# Editing a nanobody against a MoaD/ThiS family protein

The target is a MoaD/ThiS family protein from a Nitrososphaeria archaeon.

Target sequence: MQVLIGLLSRQDFLYGVAIIRGGLGGAYPLITVKTRYYAYLREVTGLREEEIALEEGSTVADLVEKLVKRYGEPLRRYILTEDMELRPNIAVAVNGVKVSEEPLRKTLREGDTVVILPPISGGT

Starting nanobody, numbered sequentially rather than by an antibody scheme: QVQLVESGGGLVRTGGSLRLSCAASGSLSSFSYFKWYRQAPGLQREWIATILDGDTINYASSVEGRFTGSRENEETVYLYLNNLEPEDTAVYYCEVSSLSAREGYWGQGTQVTVSS

All structures and effects on binding here are computed predictions, not measurements.

## CDR3 and the CDR2 flank

What happens when the nanobody takes the edit Ser98Met in CDR3? Computed binding drops sharply, so the starting sequence remains the best design so far and the basis for further edits. Ser98 only grazes the target's Glu65, and with methionine the nanobody cannot be placed reliably. The longer side chain may lack room.

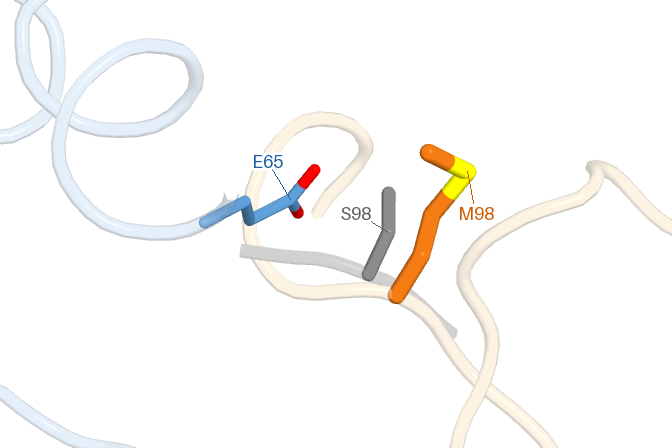
Ser98Met beside the target's Glu65, with the old side chain in gray, the new one in orange and the target residue in blue. Throughout, dashed lines are the polar contacts of just the one model drawn; a bond that most other predictions lack is treated as absent in the text.

How does a variant with Asn58Ser in CDR2 and Ser100Tyr in CDR3 fare? It suffers a large predicted loss. Asn58 rests against the target's Glu82, while the backbone of Ser100 hydrogen-bonds to the target's Glu65 and Arg105. The variant has no dependable binding geometry. A bulky tyrosine might push that backbone away, but the shortening at position 58 could also contribute.

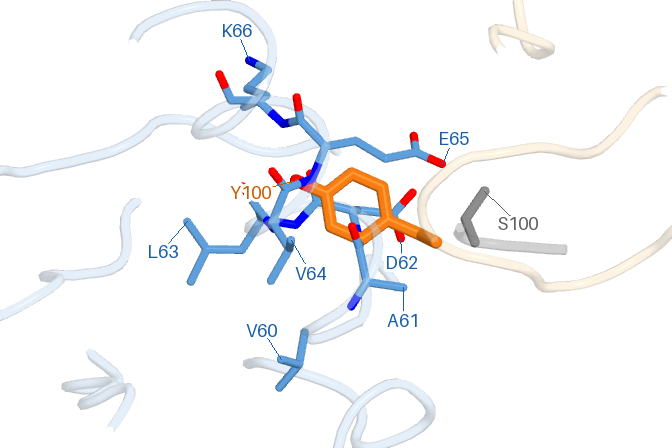
Ser100Tyr, laid onto the earlier design's pose, near the target's Ala61, Asp62, Val64 and Glu65.

What does Asn58His do on its own? It gives a predicted gain and is carried forward. Where asparagine only leaned on the target's Glu82, histidine keeps that contact, lies against the target's Arg76 and hydrogen-bonds to both Glu73 and Arg76. Its ring can donate and accept hydrogen bonds, which probably suits these acidic and basic neighbours. Elsewhere, a close approach of like charges between the nanobody's Arg102 and the target's Arg105 disappears.

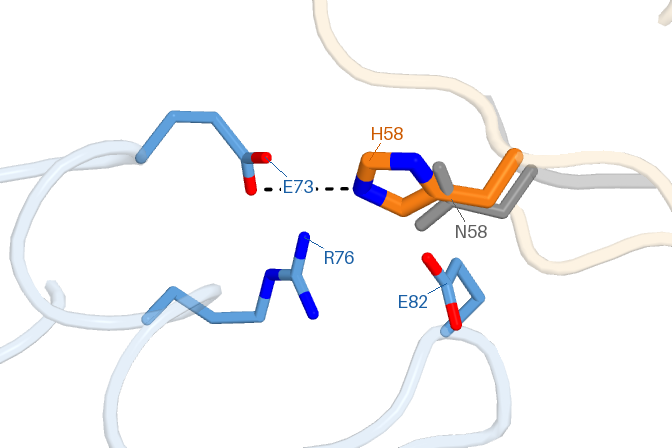
Asn58His with the target's Glu73, Arg76 and Glu82.

With His58 in place, what follows from Leu99Phe in CDR3? Computed binding goes far down. Leu99 nestles among the target's Val64, Glu65, Leu80 and Met84, and its backbone hydrogen-bonds to Glu65 and Arg105. Phenylalanine leaves the complex without a convincing arrangement. Both side chains are hydrophobic, so the likely problem is shape: a broad, rigid ring may not fit where leucine does.

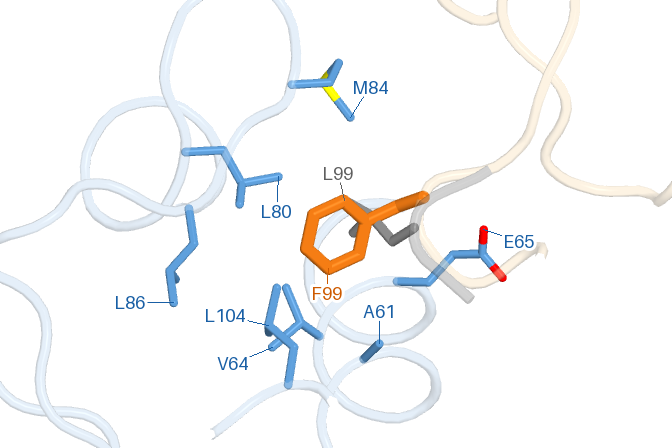
Leu99Phe among target residues including Val64, Glu65, Leu80 and Met84.

What comes of pairing Thr50Ile in CDR2 with Ser100Trp in CDR3? The result is a large predicted loss, with no trustworthy placement on the target. Thr50 hydrogen-bonds to the backbone of the target's Glu82, and isoleucine has no hydroxyl for that job. Tryptophan adds great bulk where the nanobody's backbone meets the target's Glu65 and Arg105. Either edit could be responsible.

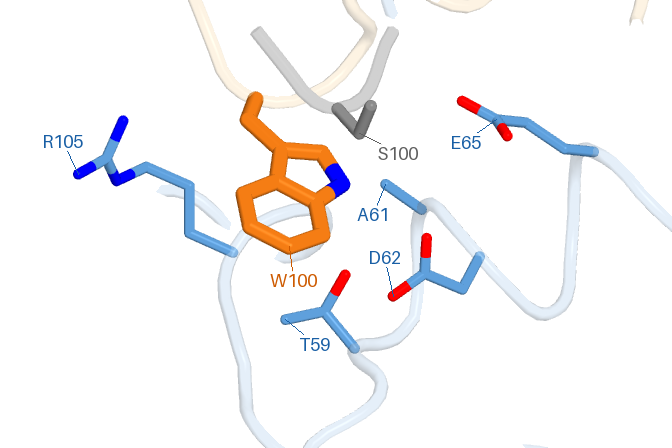
Ser100Trp near the target's Ala61, Asp62, Glu65 and Arg105.

How do the adjacent CDR3 edits Ser100Asn and Ala101Pro affect the design? Computed binding goes down. Asn100 reaches the target's Ala61 and Asp62, hydrogen-bonds to Asp62 and keeps the backbone bond to Glu65. However, nanobody positions 99 and 100 both lose their backbone bonds to the target's Arg105, and Pro101 gives up alanine's faint contact with it. The new contacts seem not to make up for releasing Arg105.

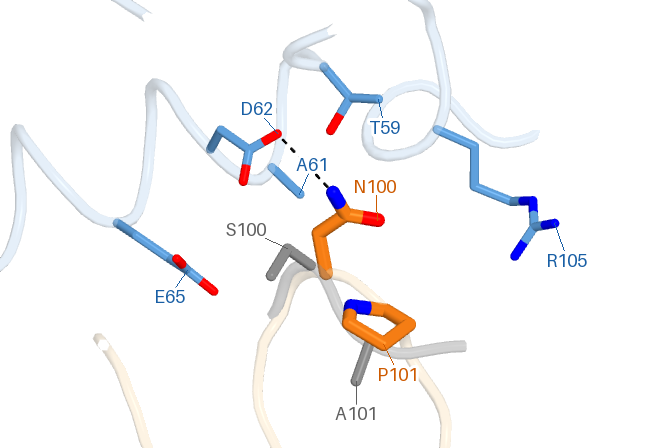
Ser100Asn and Ala101Pro with the target's Ala61, Asp62, Glu65 and Arg105.

## CDR1 and the contacts along the target's helices

What is the effect of Phe31Trp in CDR1 together with Ser100Met? The predicted loss is large. Trp31 retains phenylalanine's contacts with the target's Glu65, Val68 and Met84 and adds Lys69. Met100 lies against the target's Ala61 and Asp62 but lacks serine's backbone bonds to Glu65 and Arg105. The nanobody's Leu99 also loses its backbone bond to Glu65, and its Arg102 again approaches the like-charged Arg105. The added bulk may buy side-chain contact at the expense of a well-seated CDR3.

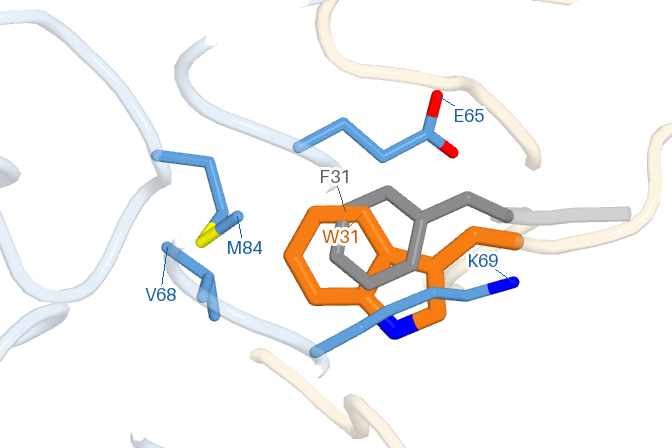
Phe31Trp with the target's Glu65, Val68, Lys69 and Met84.

Where do His58Tyr in CDR2 and Ser98Ala in CDR3 lead? They lead to a predicted loss. The edited sites offer little explanation: Tyr58 keeps the hydrogen bonds to the target's Glu73 and Arg76, and Ala98 brushes its Glu65 much as serine does. Farther off, the nanobody's Phe31 parts from the target's Glu65 and Val68, and the nanobody's Lys35 no longer presses against Asp83 on the target. The overall fit may have loosened.

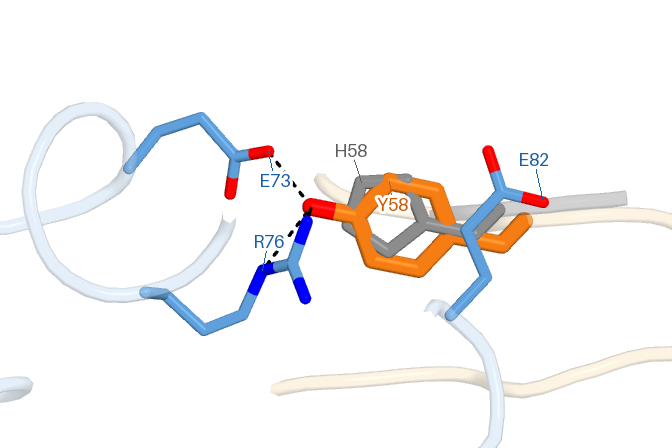
His58Tyr with the target's Glu73, Arg76 and Glu82.

What if the edits are Phe31Gly and Ser100Val? Computed binding goes up, and both join His58 in the best design so far. Gly31 gives up the ring's contacts with the target's Val68 and Met84 and only skims Glu65. Val100 settles against the target's Ala61 and Asp62 and keeps the backbone bond to Arg105, which Asn100 and Met100 lacked. Nanobody positions 99 and 100 both lose their backbone bonds to Glu65, suggesting that these matter less than the hold on Arg105. Neither edit can be credited alone.

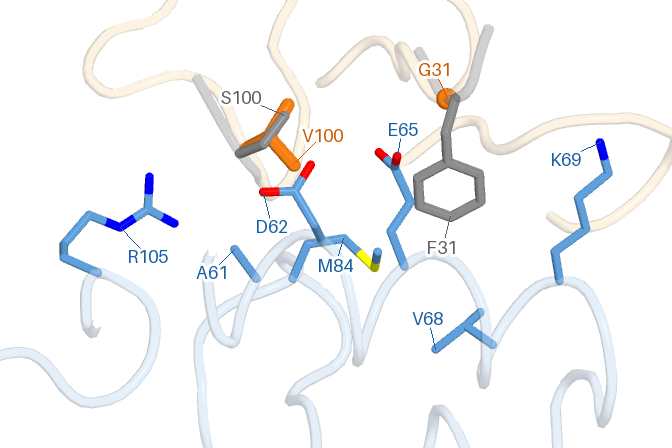
Ser100Val and Phe31Gly with target residues including Ala61, Asp62, Glu65, Met84 and Arg105.

## CDR2 and the target loop around Glu82

How does this design respond to Thr50Met in CDR2? It shows a large predicted loss, and no credible complex emerges. Methionine is longer than threonine and cannot reproduce the hydroxyl's hydrogen bond to the backbone of the target's Glu82. Because the edit comes alone, it shows that position 50 is sensitive in its own right.

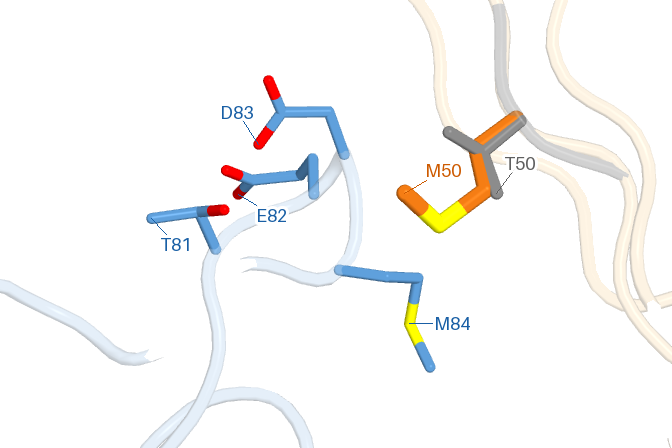
Thr50Met, laid onto the earlier design's pose, beside the target's Thr81, Glu82, Asp83 and Met84.

What about a polar residue at the same site, with Thr50His? Computed binding again falls steeply, and the nanobody's position is uncertain. Histidine can form hydrogen bonds, but its ring probably cannot meet the backbone of the target's Glu82 from the same short range. Together with the isoleucine and methionine variants, this suggests that position 50 needs to be both small and polar.

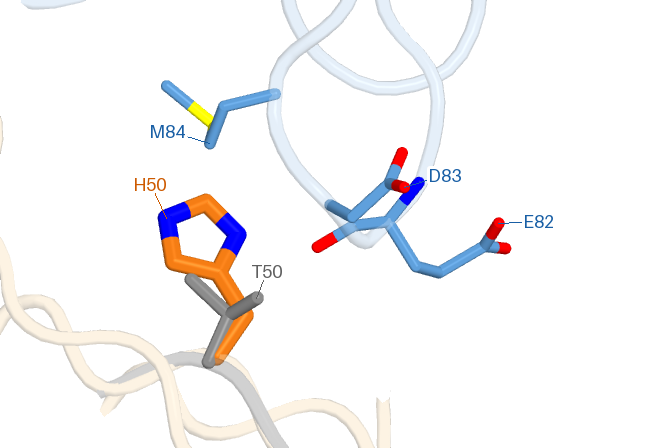
Thr50His, laid onto the earlier design's pose, beside the target's Glu82, Asp83 and Met84.

What does Leu52Phe, farther along CDR2, bring? It brings a large predicted loss. In the best design so far, Leu52 makes a hydrophobic contact with the target's Met84, whereas the phenylalanine variant finds no clear way to sit on the target. As at position 99, an aromatic ring may be the wrong shape for a space that suits leucine.

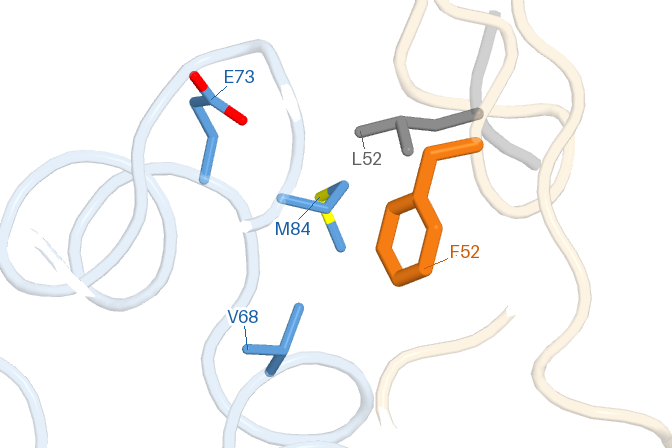
Leu52Phe with the target's Val68, Glu73 and Met84.

## Across the nanobody's binding loops

How do His58Phe and Val100Thr perform together? Computed binding goes down heavily, and the modelled complex is unreliable. Phenylalanine cannot make histidine's hydrogen bonds to the target's Glu73 and Arg76. Threonine resembles valine in shape but puts a hydroxyl into the contact with the target's Ala61 and Asp62. Removing the polar ring is the bigger chemical change, though the variant does not separate the effects.

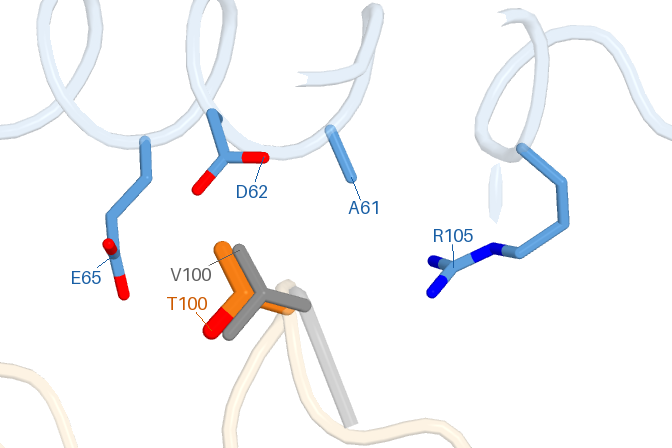
Val100Thr with the target's Ala61, Asp62, Glu65 and Arg105.

What results from Leu52Tyr in CDR2 combined with Leu99Ile in CDR3? A large predicted loss results. Both new side chains keep their predecessors' partners, with Tyr52 adding the target's Val68, and Ile99 adding its Ala61 and Val68. Meanwhile, the target's Glu73 loses its contact with the nanobody's Thr56 and its hydrogen bond to His58. Wider contact at the edited sites may come at the price of drawing CDR2 away from Glu73.

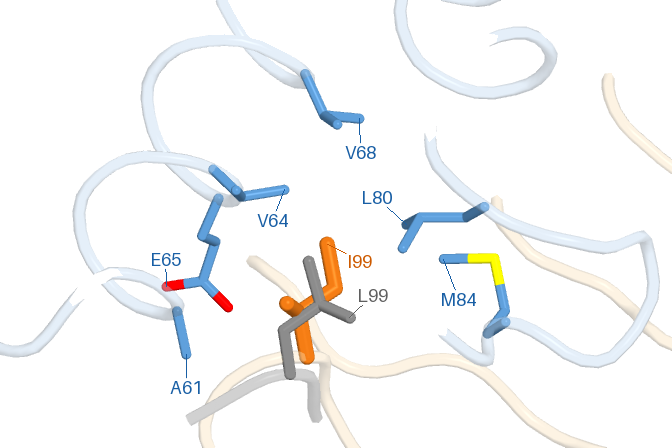
Leu99Ile among the target's Ala61, Val64, Glu65, Val68, Leu80 and Met84.

What happens with Thr56Pro in CDR2 and Arg102Tyr in CDR3? Computed binding drops a long way, with no well-defined pose. Thr56 sits against the target's Glu73, while the nanobody's Arg102 has only glancing contact with the target's Glu102 and Arg105. Proline could distort the CDR2 backbone, and tyrosine removes a positive charge near Glu102, so either may contribute.

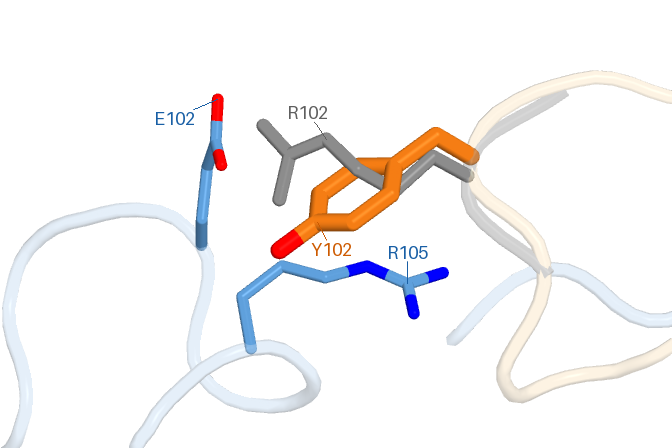
Arg102Tyr with the target's Glu102 and Arg105.

How does a variant carrying Lys35Asn in CDR1 and Leu99Val in CDR3 compare? It takes a large predicted loss and cannot be positioned with confidence. Lys35 lies against the target's Asp83 and hydrogen-bonds to its backbone, while Leu99 reaches the target's Val64, Leu80 and Met84. Both replacements are shorter and may fall short of these partners. Asparagine also removes a positive charge beside an acidic loop.

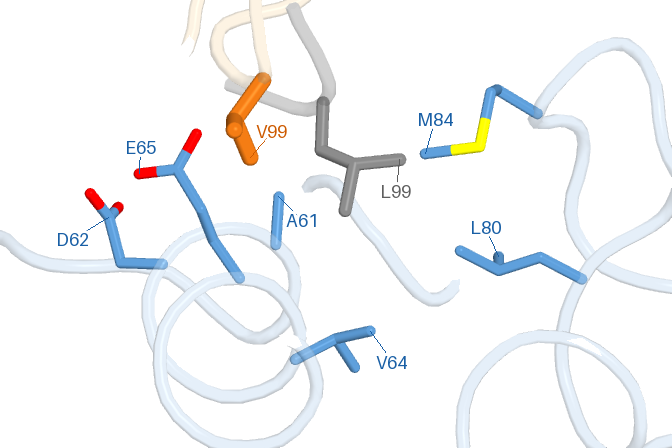
Leu99Val, laid onto the earlier design's pose, near the target's Val64, Glu65, Leu80 and Met84.

What do Gly54Lys in CDR2 and Ala101Met in CDR3 do? They give a predicted gain, and both enter the best design so far. Position 54 has no lasting contact with the target before or after, and Met101 only brushes the target's Arg105, as alanine did. These contacts do not explain the gain or show which edit provides it.

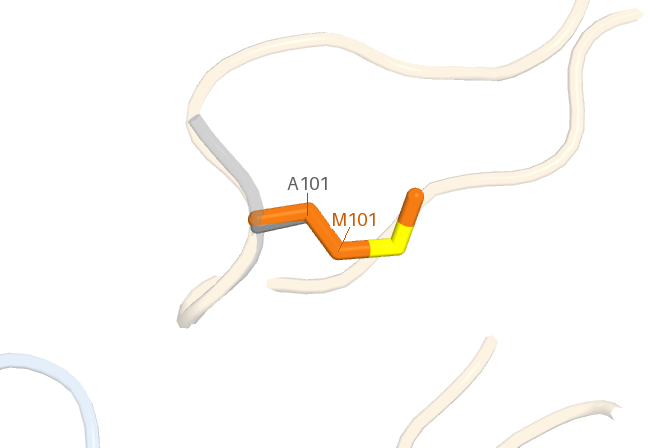
Ala101Met, with no target residue close enough to be drawn.

What is the outcome of Ser98Tyr with Arg102Pro, both in CDR3? Computed binding goes sharply down. In the best design so far, the nanobody's Arg102 forms a salt bridge with the target's Glu102 and rests against its Arg105. Proline loses the bridge and hardly reaches Arg105, while Tyr98 loses serine's light touch on the target's Glu65. The nanobody shifts, so that its Val100 meets Glu65 and its Leu99 leaves the target's Met84. Added bulk, a constrained backbone or both may have reshaped the loop.

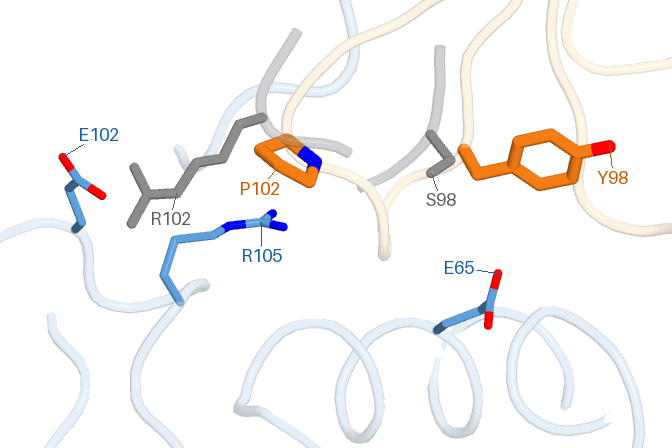
Arg102Pro and Ser98Tyr with the target's Glu65, Glu102 and Arg105.

What follows when His58Pro accompanies Leu99Ile? The variant shows a large predicted loss. Pro58 still touches the target's Glu82 but makes no hydrogen bond to Glu73 or Arg76. Ile99 again adds the target's Ala61 and Val68 to leucine's contacts. Both Ile99 variants lose the bond from position 58 to Glu73, which points to its value, although isoleucine is never tried alone and may carry its own cost.

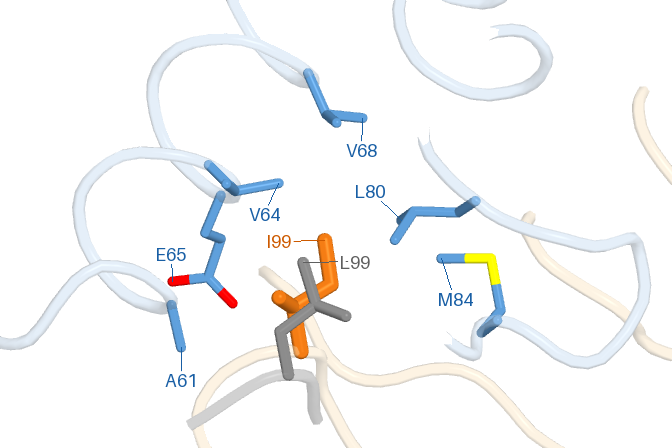
Leu99Ile with the target's Ala61, Val64, Glu65, Val68, Leu80 and Met84.

## The whole interface

The best design overall carries Phe31Gly, Gly54Lys, Asn58His, Ser100Val and Ala101Met. It shows a large predicted gain over the start, and its interface is modelled with confidence.

Its sequence: QVQLVESGGGLVRTGGSLRLSCAASGSLSSGSYFKWYRQAPGLQREWIATILDKDTIHYASSVEGRFTGSRENEETVYLYLNNLEPEDTAVYYCEVSSLVMREGYWGQGTQVTVSS

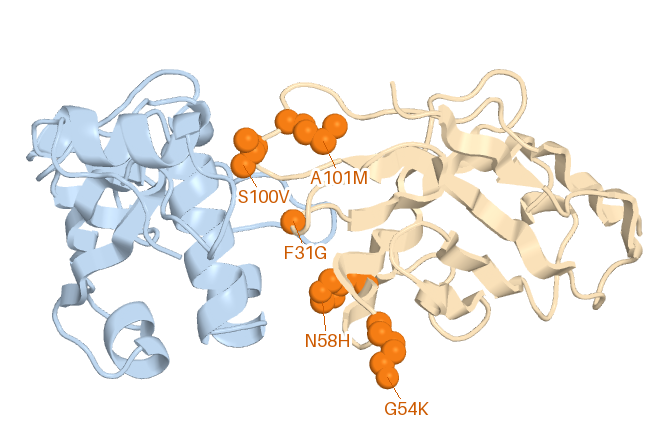
The whole final complex, with the target in pale blue, the nanobody in pale orange and the side chains that differ from the start as orange spheres.

At the target loop from Glu82 to Met84, the predictions favor a small hydroxyl-bearing residue at nanobody position 50 and appear to favor a long lysine at 35, each bonding to the target's backbone. The nanobody's Leu52 supplies an aliphatic contact with Met84. Its Tyr33 and Trp47 also line this loop but are never edited. Nearby, the target's Glu73 and Arg76 are best served by histidine at position 58, the only gain traced to a single edit, with the nanobody's Thr56 alongside.

In CDR3, the predictions favor leucine at 99 against the target's Val64, Leu80 and Met84, and a compact residue such as valine at 100, with both backbones bonded to the target's Arg105. Arginine at 102 offers a positive partner for the target's Glu102. In CDR1, an aromatic ring at 31 appears dispensable, at least alongside Val100.

The predictions argue against phenylalanine at 52 or 99 and larger side chains at 50. On the weaker evidence of paired edits, they also disfavor bulk at 100 and proline in the binding loops, and position 98 is best left as serine. Above all, they disfavor extra side-chain contact that costs the hydrogen bonds to the target's Glu73 or Arg105.